Shaping a minibinder for a Branchiostoma inhibitor of apoptosis

A tryptophan stands out on one helix of the target, an inhibitor of apoptosis protein from Branchiostoma, possibly just one domain of it. Facing it is a helical minibinder of 75 residues. All structures and binding outcomes here come from computer prediction, not measurement.

Target sequence: IGKAVLEEVSPHAAAMIQDGAGALLCEEDDPLIRNRPELVWDLTSSYAVETILNHLLSRGHISEEECGIIRAKRTPHDKARELLDIVRRKGAAARQVFREALEEVAPHLAEMVV

Starting binder: SERLKEIHEQQMALKRKHGINFGDDPRKVVRRFEAMMKDIKETIAKADPLMAAEFRGMYEKAQYYVKKYKRKAAQ

This is the structural model for those sequences.
Amino acid sequence: IGKAVLEEVSPHAAAMIQDGAGALLCEEDDPLIRNRPELVWDLTSSYAVETILNHLLSRGHISEEECGIIRAKRTPHDKARELLDIVRRKGAAARQVFREALEEVAPHLAEMVV
Amino acid sequence: SERLKEIHEQQMALKRKHGINFGDDPRKVVRRFEAMMKDIKETIAKADPLMAAEFRGMYEKAQYYVKKYKRKAAQ
Repeated sequence: IGKAVLEEVSPHAAAMIQDGAGALLCEEDDPLIRNRPELVWDLTSSYAVETILNHLLSRGHISEEECGIIRAKRTPHDKARELLDIVRRKGAAARQVFREALEEVAPHLAEMVV
Repeated sequence: SERLKEIHEQQMALKRKHGINFGDDPRKVVRRFEAMMKDIKETIAKADPLMAAEFRGMYEKAQYYVKKYKRKAAQ
């Protein structure tokens, strides 16, 4: 969503954008948004998705319910998108585990999520 | 499972063969995806059911990016 659209809908969100700290317009600065095409492309295999889920689950960063939501998606594309959206909402520790799992399944992506 | 890991590794090898860089000219991105899609179809034709299913998912994702980057090339 562009800055002009946010200004029409919510002046408060637009002010956050101008401060450079607003979550909605910091999406380009978020590596999970900036590199989304590469991440979604490389997370389409069942092996990659399940390996990442196992890392996050075993370390307590996602719940069994969240795993169920991702696994229930009909296509690998939707699984990858949901996984990224869930991880994006988590804190730095979860993102670090996500990066470690990427080192196993798609090492070239690990730097893209820092 | 060990079989899914093997399939994943073949998918990664195919991705490396075609060298897709999303930062390239959108027309180049499309050409590389289309070349990869031909190889994916050939793989599916010879694959067991599990491998075919995994590569069909890869093919569908490649189709998505072909459409997306064709649109970018037209702008």

That tryptophan is Trp41. At the start, the binder's first helix runs past it toward the target's Ser45 and Tyr47, a loop reaches the target's Pro37 and Glu38, the second helix touches Trp41 itself, and the third extends across to the target's His77 and Ser46. Each round mutates the best design so far and is judged against it.

Round 1. Q: If we swap in Ala13Lys and Tyr65Phe, is the binder predicted to hold the target any differently? A: Yes, it holds on better, and both mutations are kept. Position 13 makes no lasting contact either way. On the third helix, Phe65 gives up tyrosine's hydrogen bond to the target's Pro37 backbone, but still rests on Pro37 and Trp41 and adds Val40. A purely nonpolar ring plausibly suits this greasy patch, though neither mutation is tested alone.

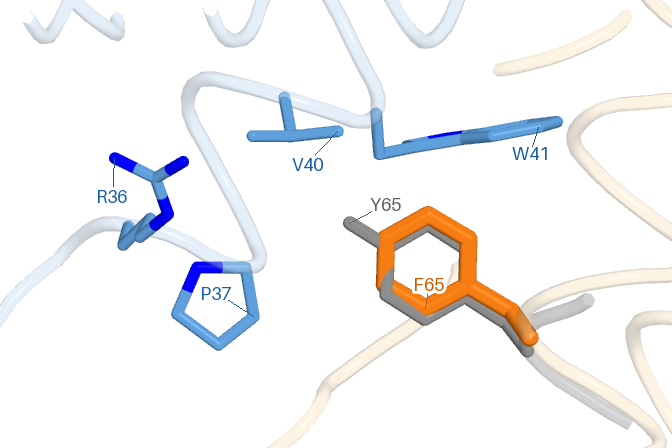
Tyr65Phe beside the target's Pro37, Val40 and Trp41, with the old side chain gray, the new one orange and target residues blue. In every panel, a dashed line is a polar contact in that particular model; only those that persist from model to model count as bonds in the text.

Round 2. Q: Could Gln11Asn with Phe22Met boost affinity? A: No, predicted binding falls sharply, and the pair is dropped. Position 11 only grazes the target's Thr44 and Ser45, before and after. In the loop, Met22 meets the target's Pro37, Glu38 and Trp41 just as phenylalanine does, so the contacts leave the loss unexplained.

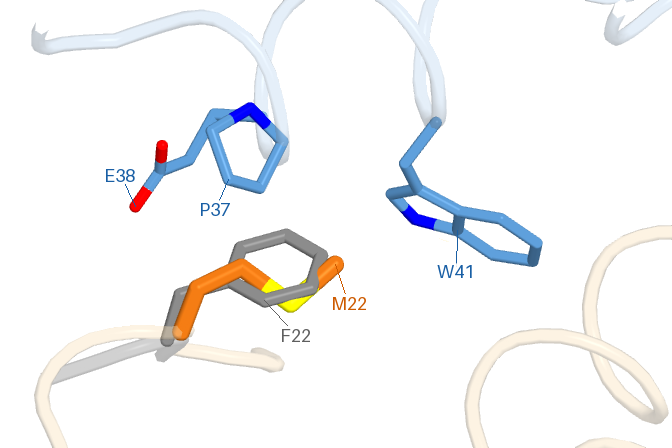
Phe22Met with the target's Pro37, Glu38 and Trp41.

Round 3. Q: True or false: Lys15Met with Glu54Ala weakens predicted binding. A: True, and greatly, so neither stays. Met15, on the first helix, lies against the target's Trp41 and Asp42, but lacks lysine's salt bridge to Asp42 and hydrogen bonds to Thr44 and the Trp41 backbone. Ala54, on the third helix, loses glutamate's hydrogen bonds to the target's Ser46. Either loss of polar contact could be responsible.

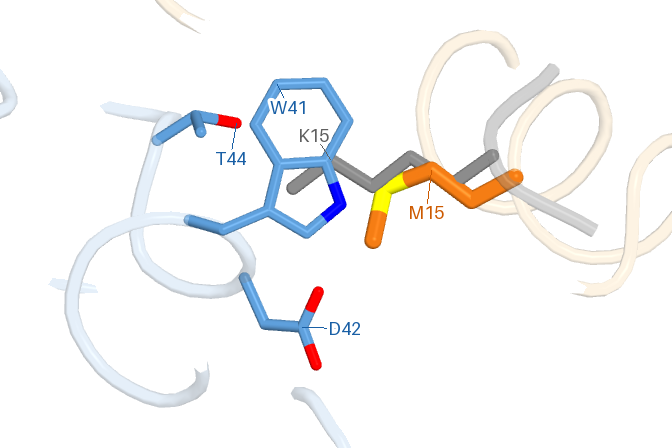
Lys15Met with the target's Trp41, Asp42 and Thr44.

Round 4. Q: What is the expected affinity change for Gly57Leu with Lys61Trp? A: A large decrease, and both are discarded. Leu57 presses on the target's Pro76, which glycine hardly reaches. Trp61 keeps lysine's neighbors on the target, Val40, Trp41, Thr44 and His77, but loses its hydrogen bonds to the Val40 and Leu43 backbone. The binder's Tyr64 also leaves His77, and its Lys15 lets go of Thr44. The added bulk may crowd the third helix.

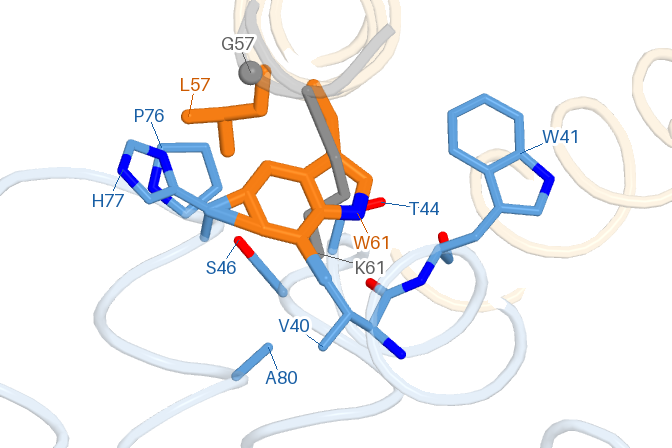
Gly57Leu and Lys61Trp near the target's Val40, Trp41, Thr44, Pro76 and His77.

Round 5. Q: Suppose the best design so far acquires Lys5Leu and Phe22His; which way would predicted binding move? A: Steeply downward, so the pair is rejected. Beforehand, Lys5 lies on the target's Tyr47 and Phe22 on its Pro37, Glu38 and Trp41. The variant cannot be placed reliably, leaving no new contacts to show which mutation matters.

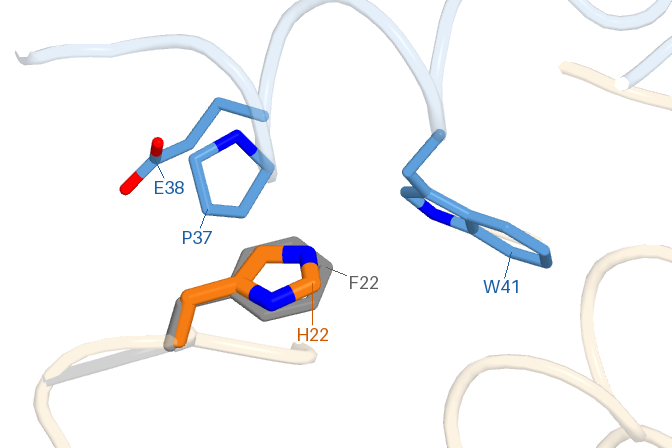
Phe22His overlaid on the earlier pose, with the target's Pro37, Glu38 and Trp41.

Round 6. Q: With Glu54Asp and Glu60Arg swapped in, does the modelled grip change? A: Yes, it loosens badly, and neither is kept. Glu60 starts out just brushing the target's Thr75, and the variant has no dependable pose. Aspartate may be too short for Glu54's hydrogen bonds to the target's Ser46, or Arg60 may be repelled by the target's Arg74.

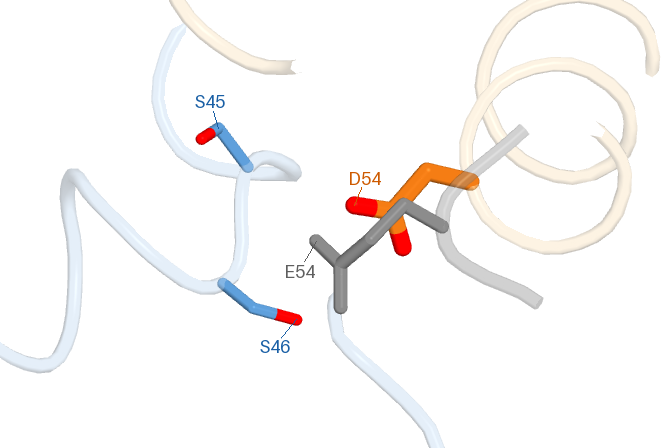
Glu54Asp with the target's Ser45 and Ser46.

Round 7. Q: Could Ser1Thr with Lys15Ile strengthen binding? A: No, predicted binding stays about level, and the design is unchanged. Position 1 skims the target's Tyr47 either way. Ile15 trades lysine's polar bonds for packing on the target's Trp41 and Asp42, while the binder's Met58 and Lys61 pick up contacts with the target's Thr44. Lysine's charge thus looks dispensable here, which shifts suspicion in round 3 toward Glu54Ala.

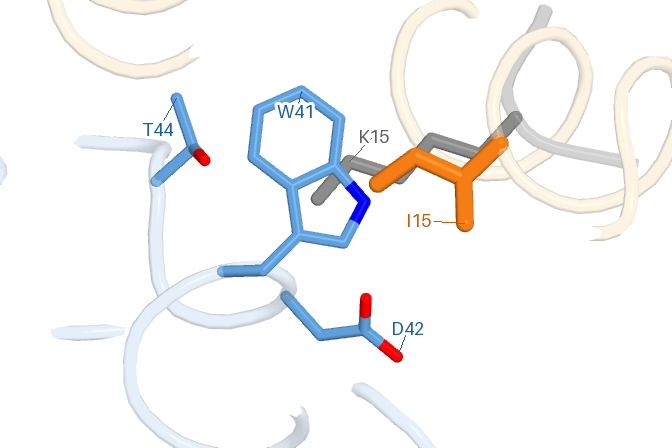
Lys15Ile with the target's Trp41, Asp42 and Thr44.

Round 8. Q: True or false: Met36Ile makes a weaker binder in the prediction. A: False, it makes a stronger one and is carried forward. Both side chains touch the target's Trp41 from the second helix, and the binder's loop residue Ile20 now joins them there. This mutation comes alone, so the gain is its own. The stiffer, branched isoleucine may let the pocket close more snugly around the ring.

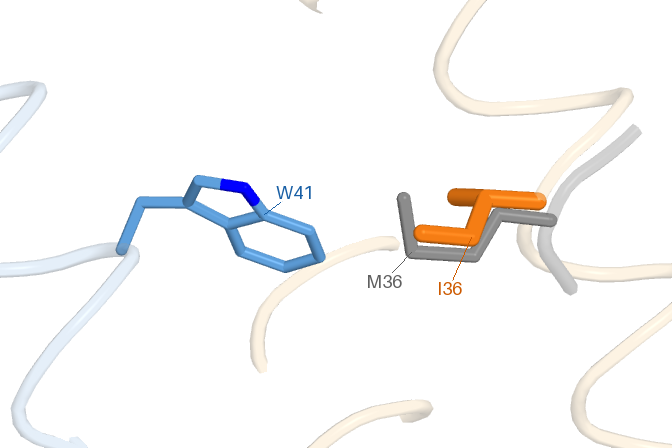
Met36Ile with the target's Trp41.

Round 9. Q: How is affinity expected to change with Lys5Arg and Phe65Ile? A: It drops a long way, and both are set aside. Arg5 keeps the contact with the target's Tyr47. Ile65 still touches the target's Trp41 but loses Pro37 and Val40, and the binder's Lys61 and Tyr64 slip off the target's Thr44 and His77, respectively. New contacts along the first helix apparently fail to compensate. Isoleucine probably covers too little of this patch.

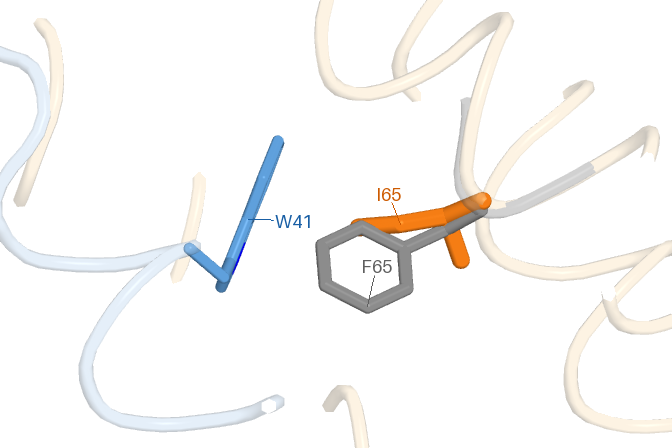
Phe65Ile with the target's Trp41.

Round 10. Q: If the best design so far took on Lys15Ile and Ala62Phe, where would binding go? A: Far down, by prediction, so the pair is dropped. No trustworthy pose emerges. Since Ile15 is tolerated in round 7, Phe62 is the likelier cause: Ala62 sits directly against the target's Trp41, where a large ring may not fit.

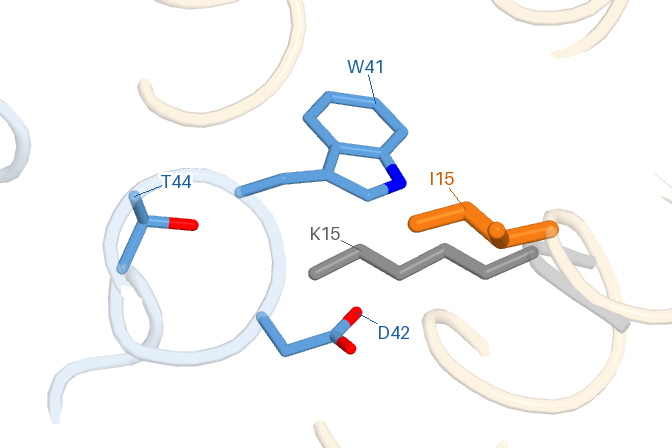
Lys15Ile overlaid on the earlier pose, with the target's Trp41, Asp42 and Thr44.

Round 11. Q: Does swapping in Lys15Tyr alter the predicted hold on the target? A: Yes, it weakens greatly, and lysine stays. Tyr15 hydrogen-bonds to the target's Asp42 and reaches His108, but abandons Trp41. The binder shifts, pulling its Ile20 off Trp41, its Phe22 off Pro37 and its His8 out of packing with Ser45. The ring seems too bulky for a spot that can accept lysine or isoleucine.

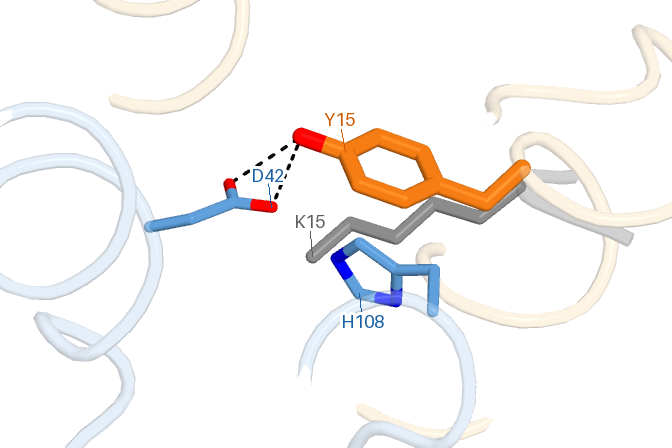
Lys15Tyr with the target's Asp42 and His108.

Round 12. Q: Could His8Ile with Phe22Val raise affinity? A: No, computed binding is much poorer, and both are rejected. His8, on the first helix, hydrogen-bonds to the target's Ser45 and Val105 backbone and lies against Tyr47. The variant docks differently, with Ile8 on the target's Pro76 and Val22 on its Glu38 and Met112. Isoleucine cannot make histidine's hydrogen bonds, which may be what holds the helix in place.

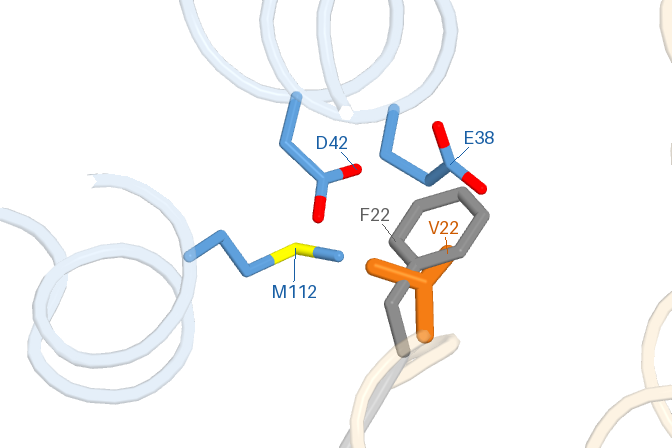
Phe22Val with the target's Glu38, Asp42 and Met112.

Round 13. Q: True or false: Met12Asn with Phe22Ser lowers predicted affinity. A: True, by a wide margin, so neither is adopted. Met12 leans on the target's Asp42 and Phe22 on its Pro37, Glu38 and Trp41, whereas the variant's placement is uncertain. Smaller, polar side chains plausibly remove useful nonpolar cover, but their effects cannot be separated.

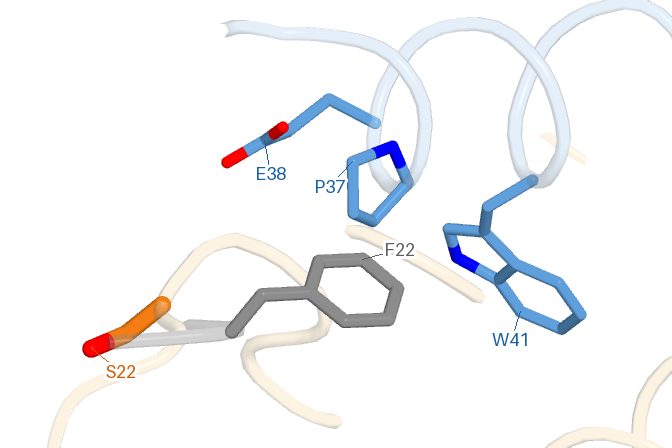
Phe22Ser overlaid on the earlier pose, with the target's Pro37, Glu38 and Trp41.

Round 14. Q: What affinity change is expected from Lys61Ala with Lys72Arg? A: A large increase, and both are carried forward. Position 72 stays clear of the target. Ala61 loses the target's Val40 but still meets Trp41, Thr44 and His77. The binder's Glu60 gains a salt bridge to the target's Arg74 and its Glu54 settles against Ser46, though Lys15's salt bridge to Asp42 disappears. A small residue at 61 may let the helix seat better, consistent with round 4, although Ala61 is not tested alone.

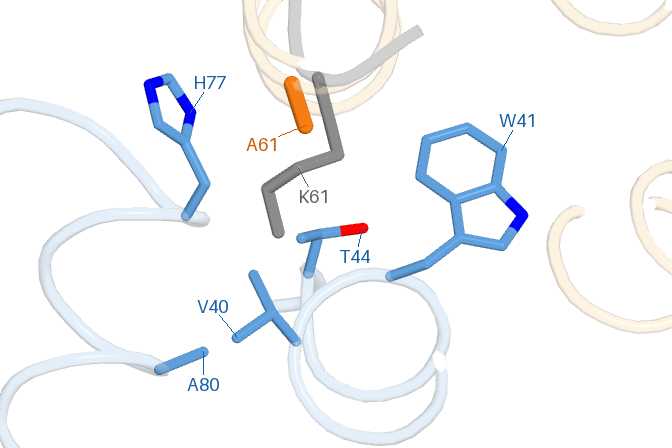
Lys61Ala with the target's Val40, Trp41, Thr44 and His77.

Round 15. Q: Were the best design so far to gain Lys5Asp and Phe22Tyr, which way would binding move? A: Probably nowhere, as the prediction is about flat, and neither is kept. Asp5 still touches the target's Tyr47, suggesting that this contact needs no positive charge. Tyr22 keeps the target's Pro37 and Glu38, while both it and the binder's Ile20 lose Trp41, at little apparent cost.

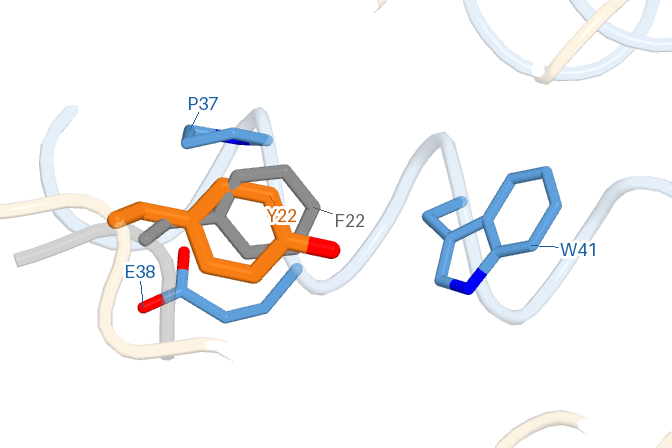
Phe22Tyr with the target's Pro37, Glu38 and Trp41.

Round 16. Q: With Glu34Lys and Lys41Glu swapped into the binder, is its predicted hold any different? A: Not really, and the design stays as it is. Both positions are on the second helix, without steady target contact before or after, and the charge reversals cancel overall.

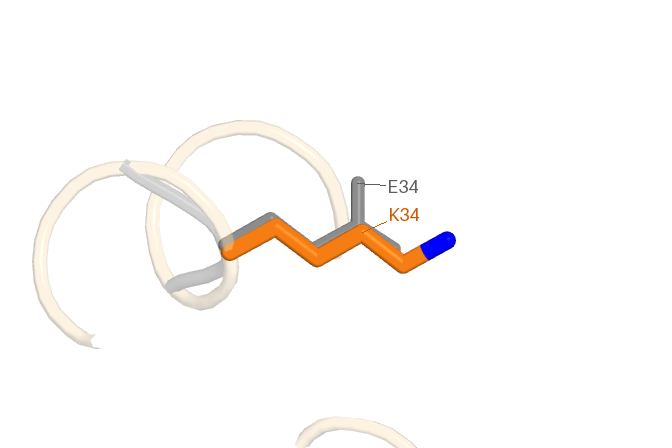
Glu34Lys, with no target residue near enough to draw.

Round 17. Q: Could Tyr64Phe improve binding? A: No, modelled binding is about the same, so tyrosine remains. The third-helix ring lies on the target's His77 either way, and phenylalanine also reaches Arg81. The hydroxyl appears to matter little.

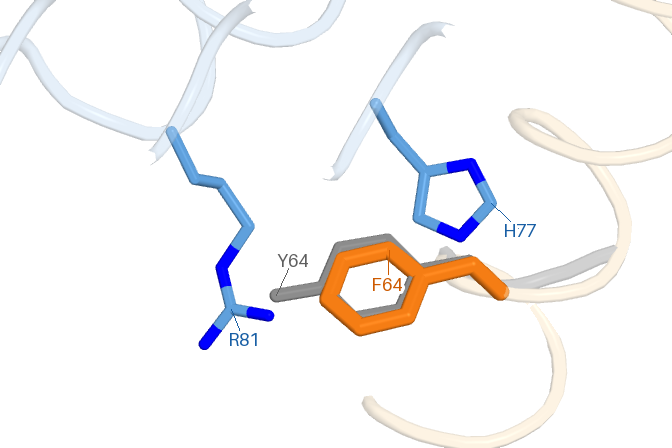
Tyr64Phe with the target's His77 and Arg81.

Round 18. Q: True or false: Asn21Pro with Leu50Glu reduces predicted affinity. A: False; it hardly shifts, and the pair is not kept. Position 50 remains away from the target. Pro21 gains the target's Trp41 as the binder's Ile20 loses it, so the loop may simply exchange one nonpolar contact for another.

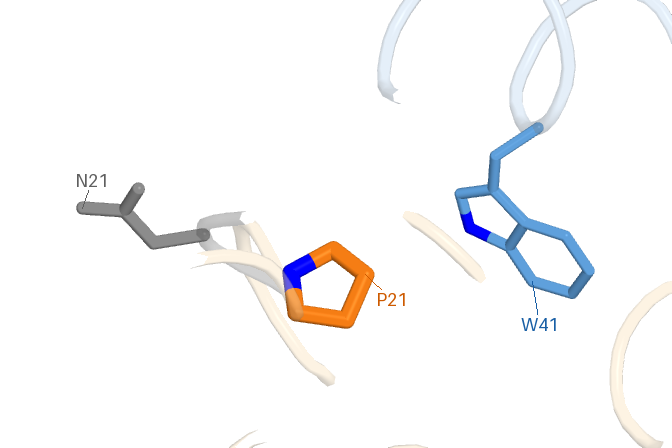
Asn21Pro with the target's Trp41.

Round 19. Q: What is the expected change in affinity for Phe22Val with Ile36Val? A: None to speak of, and neither is adopted. Val36 still touches the target's Trp41, while Val22 loses it but keeps Pro37 and Glu38. Position 22 can evidently do without a ring in this design, which points toward His8Ile in round 12, though the two backgrounds differ.

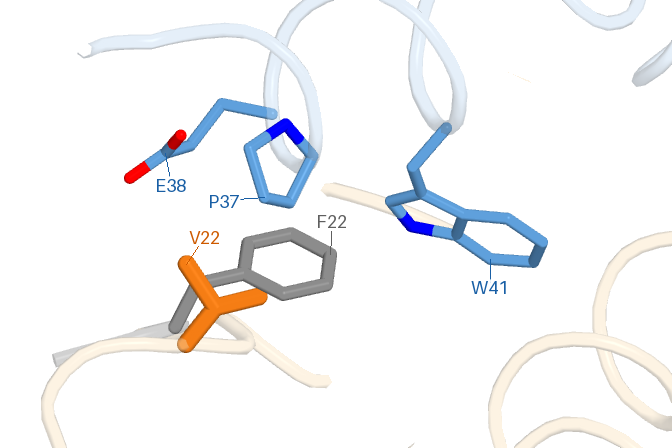
Phe22Val with the target's Pro37, Glu38 and Trp41.

The best design overall comes from round 14 and carries Ala13Lys, Met36Ile, Lys61Ala, Tyr65Phe and Lys72Arg. It has a confidently modelled interface and is predicted to bind far better than the start.

Final binder: SERLKEIHEQQMKLKRKHGINFGDDPRKVVRRFEAIMKDIKETIAKADPLMAAEFRGMYEAAQYFVKKYKRRAAQ

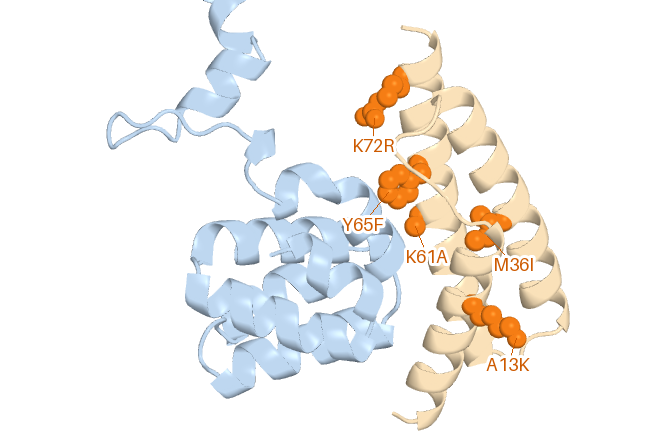
The final complex, with the target pale blue, the binder pale orange and side chains that differ from the start as orange spheres.

So what does this target want? The predictions favor a snug nonpolar pocket around its Trp41, built from the binder's Ile20, Phe22, Phe33, Ile36, Met58, Ala61, Ala62 and Phe65. They favor a branched side chain at 36, small ones at 61 and 62, and a broad ring at 65 that also covers the target's Pro37 and Val40. Position 22 can accept tyrosine or valine, although the pairs containing methionine, histidine or serine there fare badly.

Around the pocket, they favor polar anchors on the binder: His8 for the target's Ser45 and Val105, a full-length Glu54 for Ser46, and Glu60 for Arg74. Either tyrosine or phenylalanine at 64 suits the target's His77, and lysine at 15 serves well beside Trp41. Avoid large rings at 15, 61 and 62, and avoid stripping away the hydrogen bonds at 8 and 54. Of these warnings, only the one against Tyr15 rests on a lone mutation; the rest are inferred from pairs.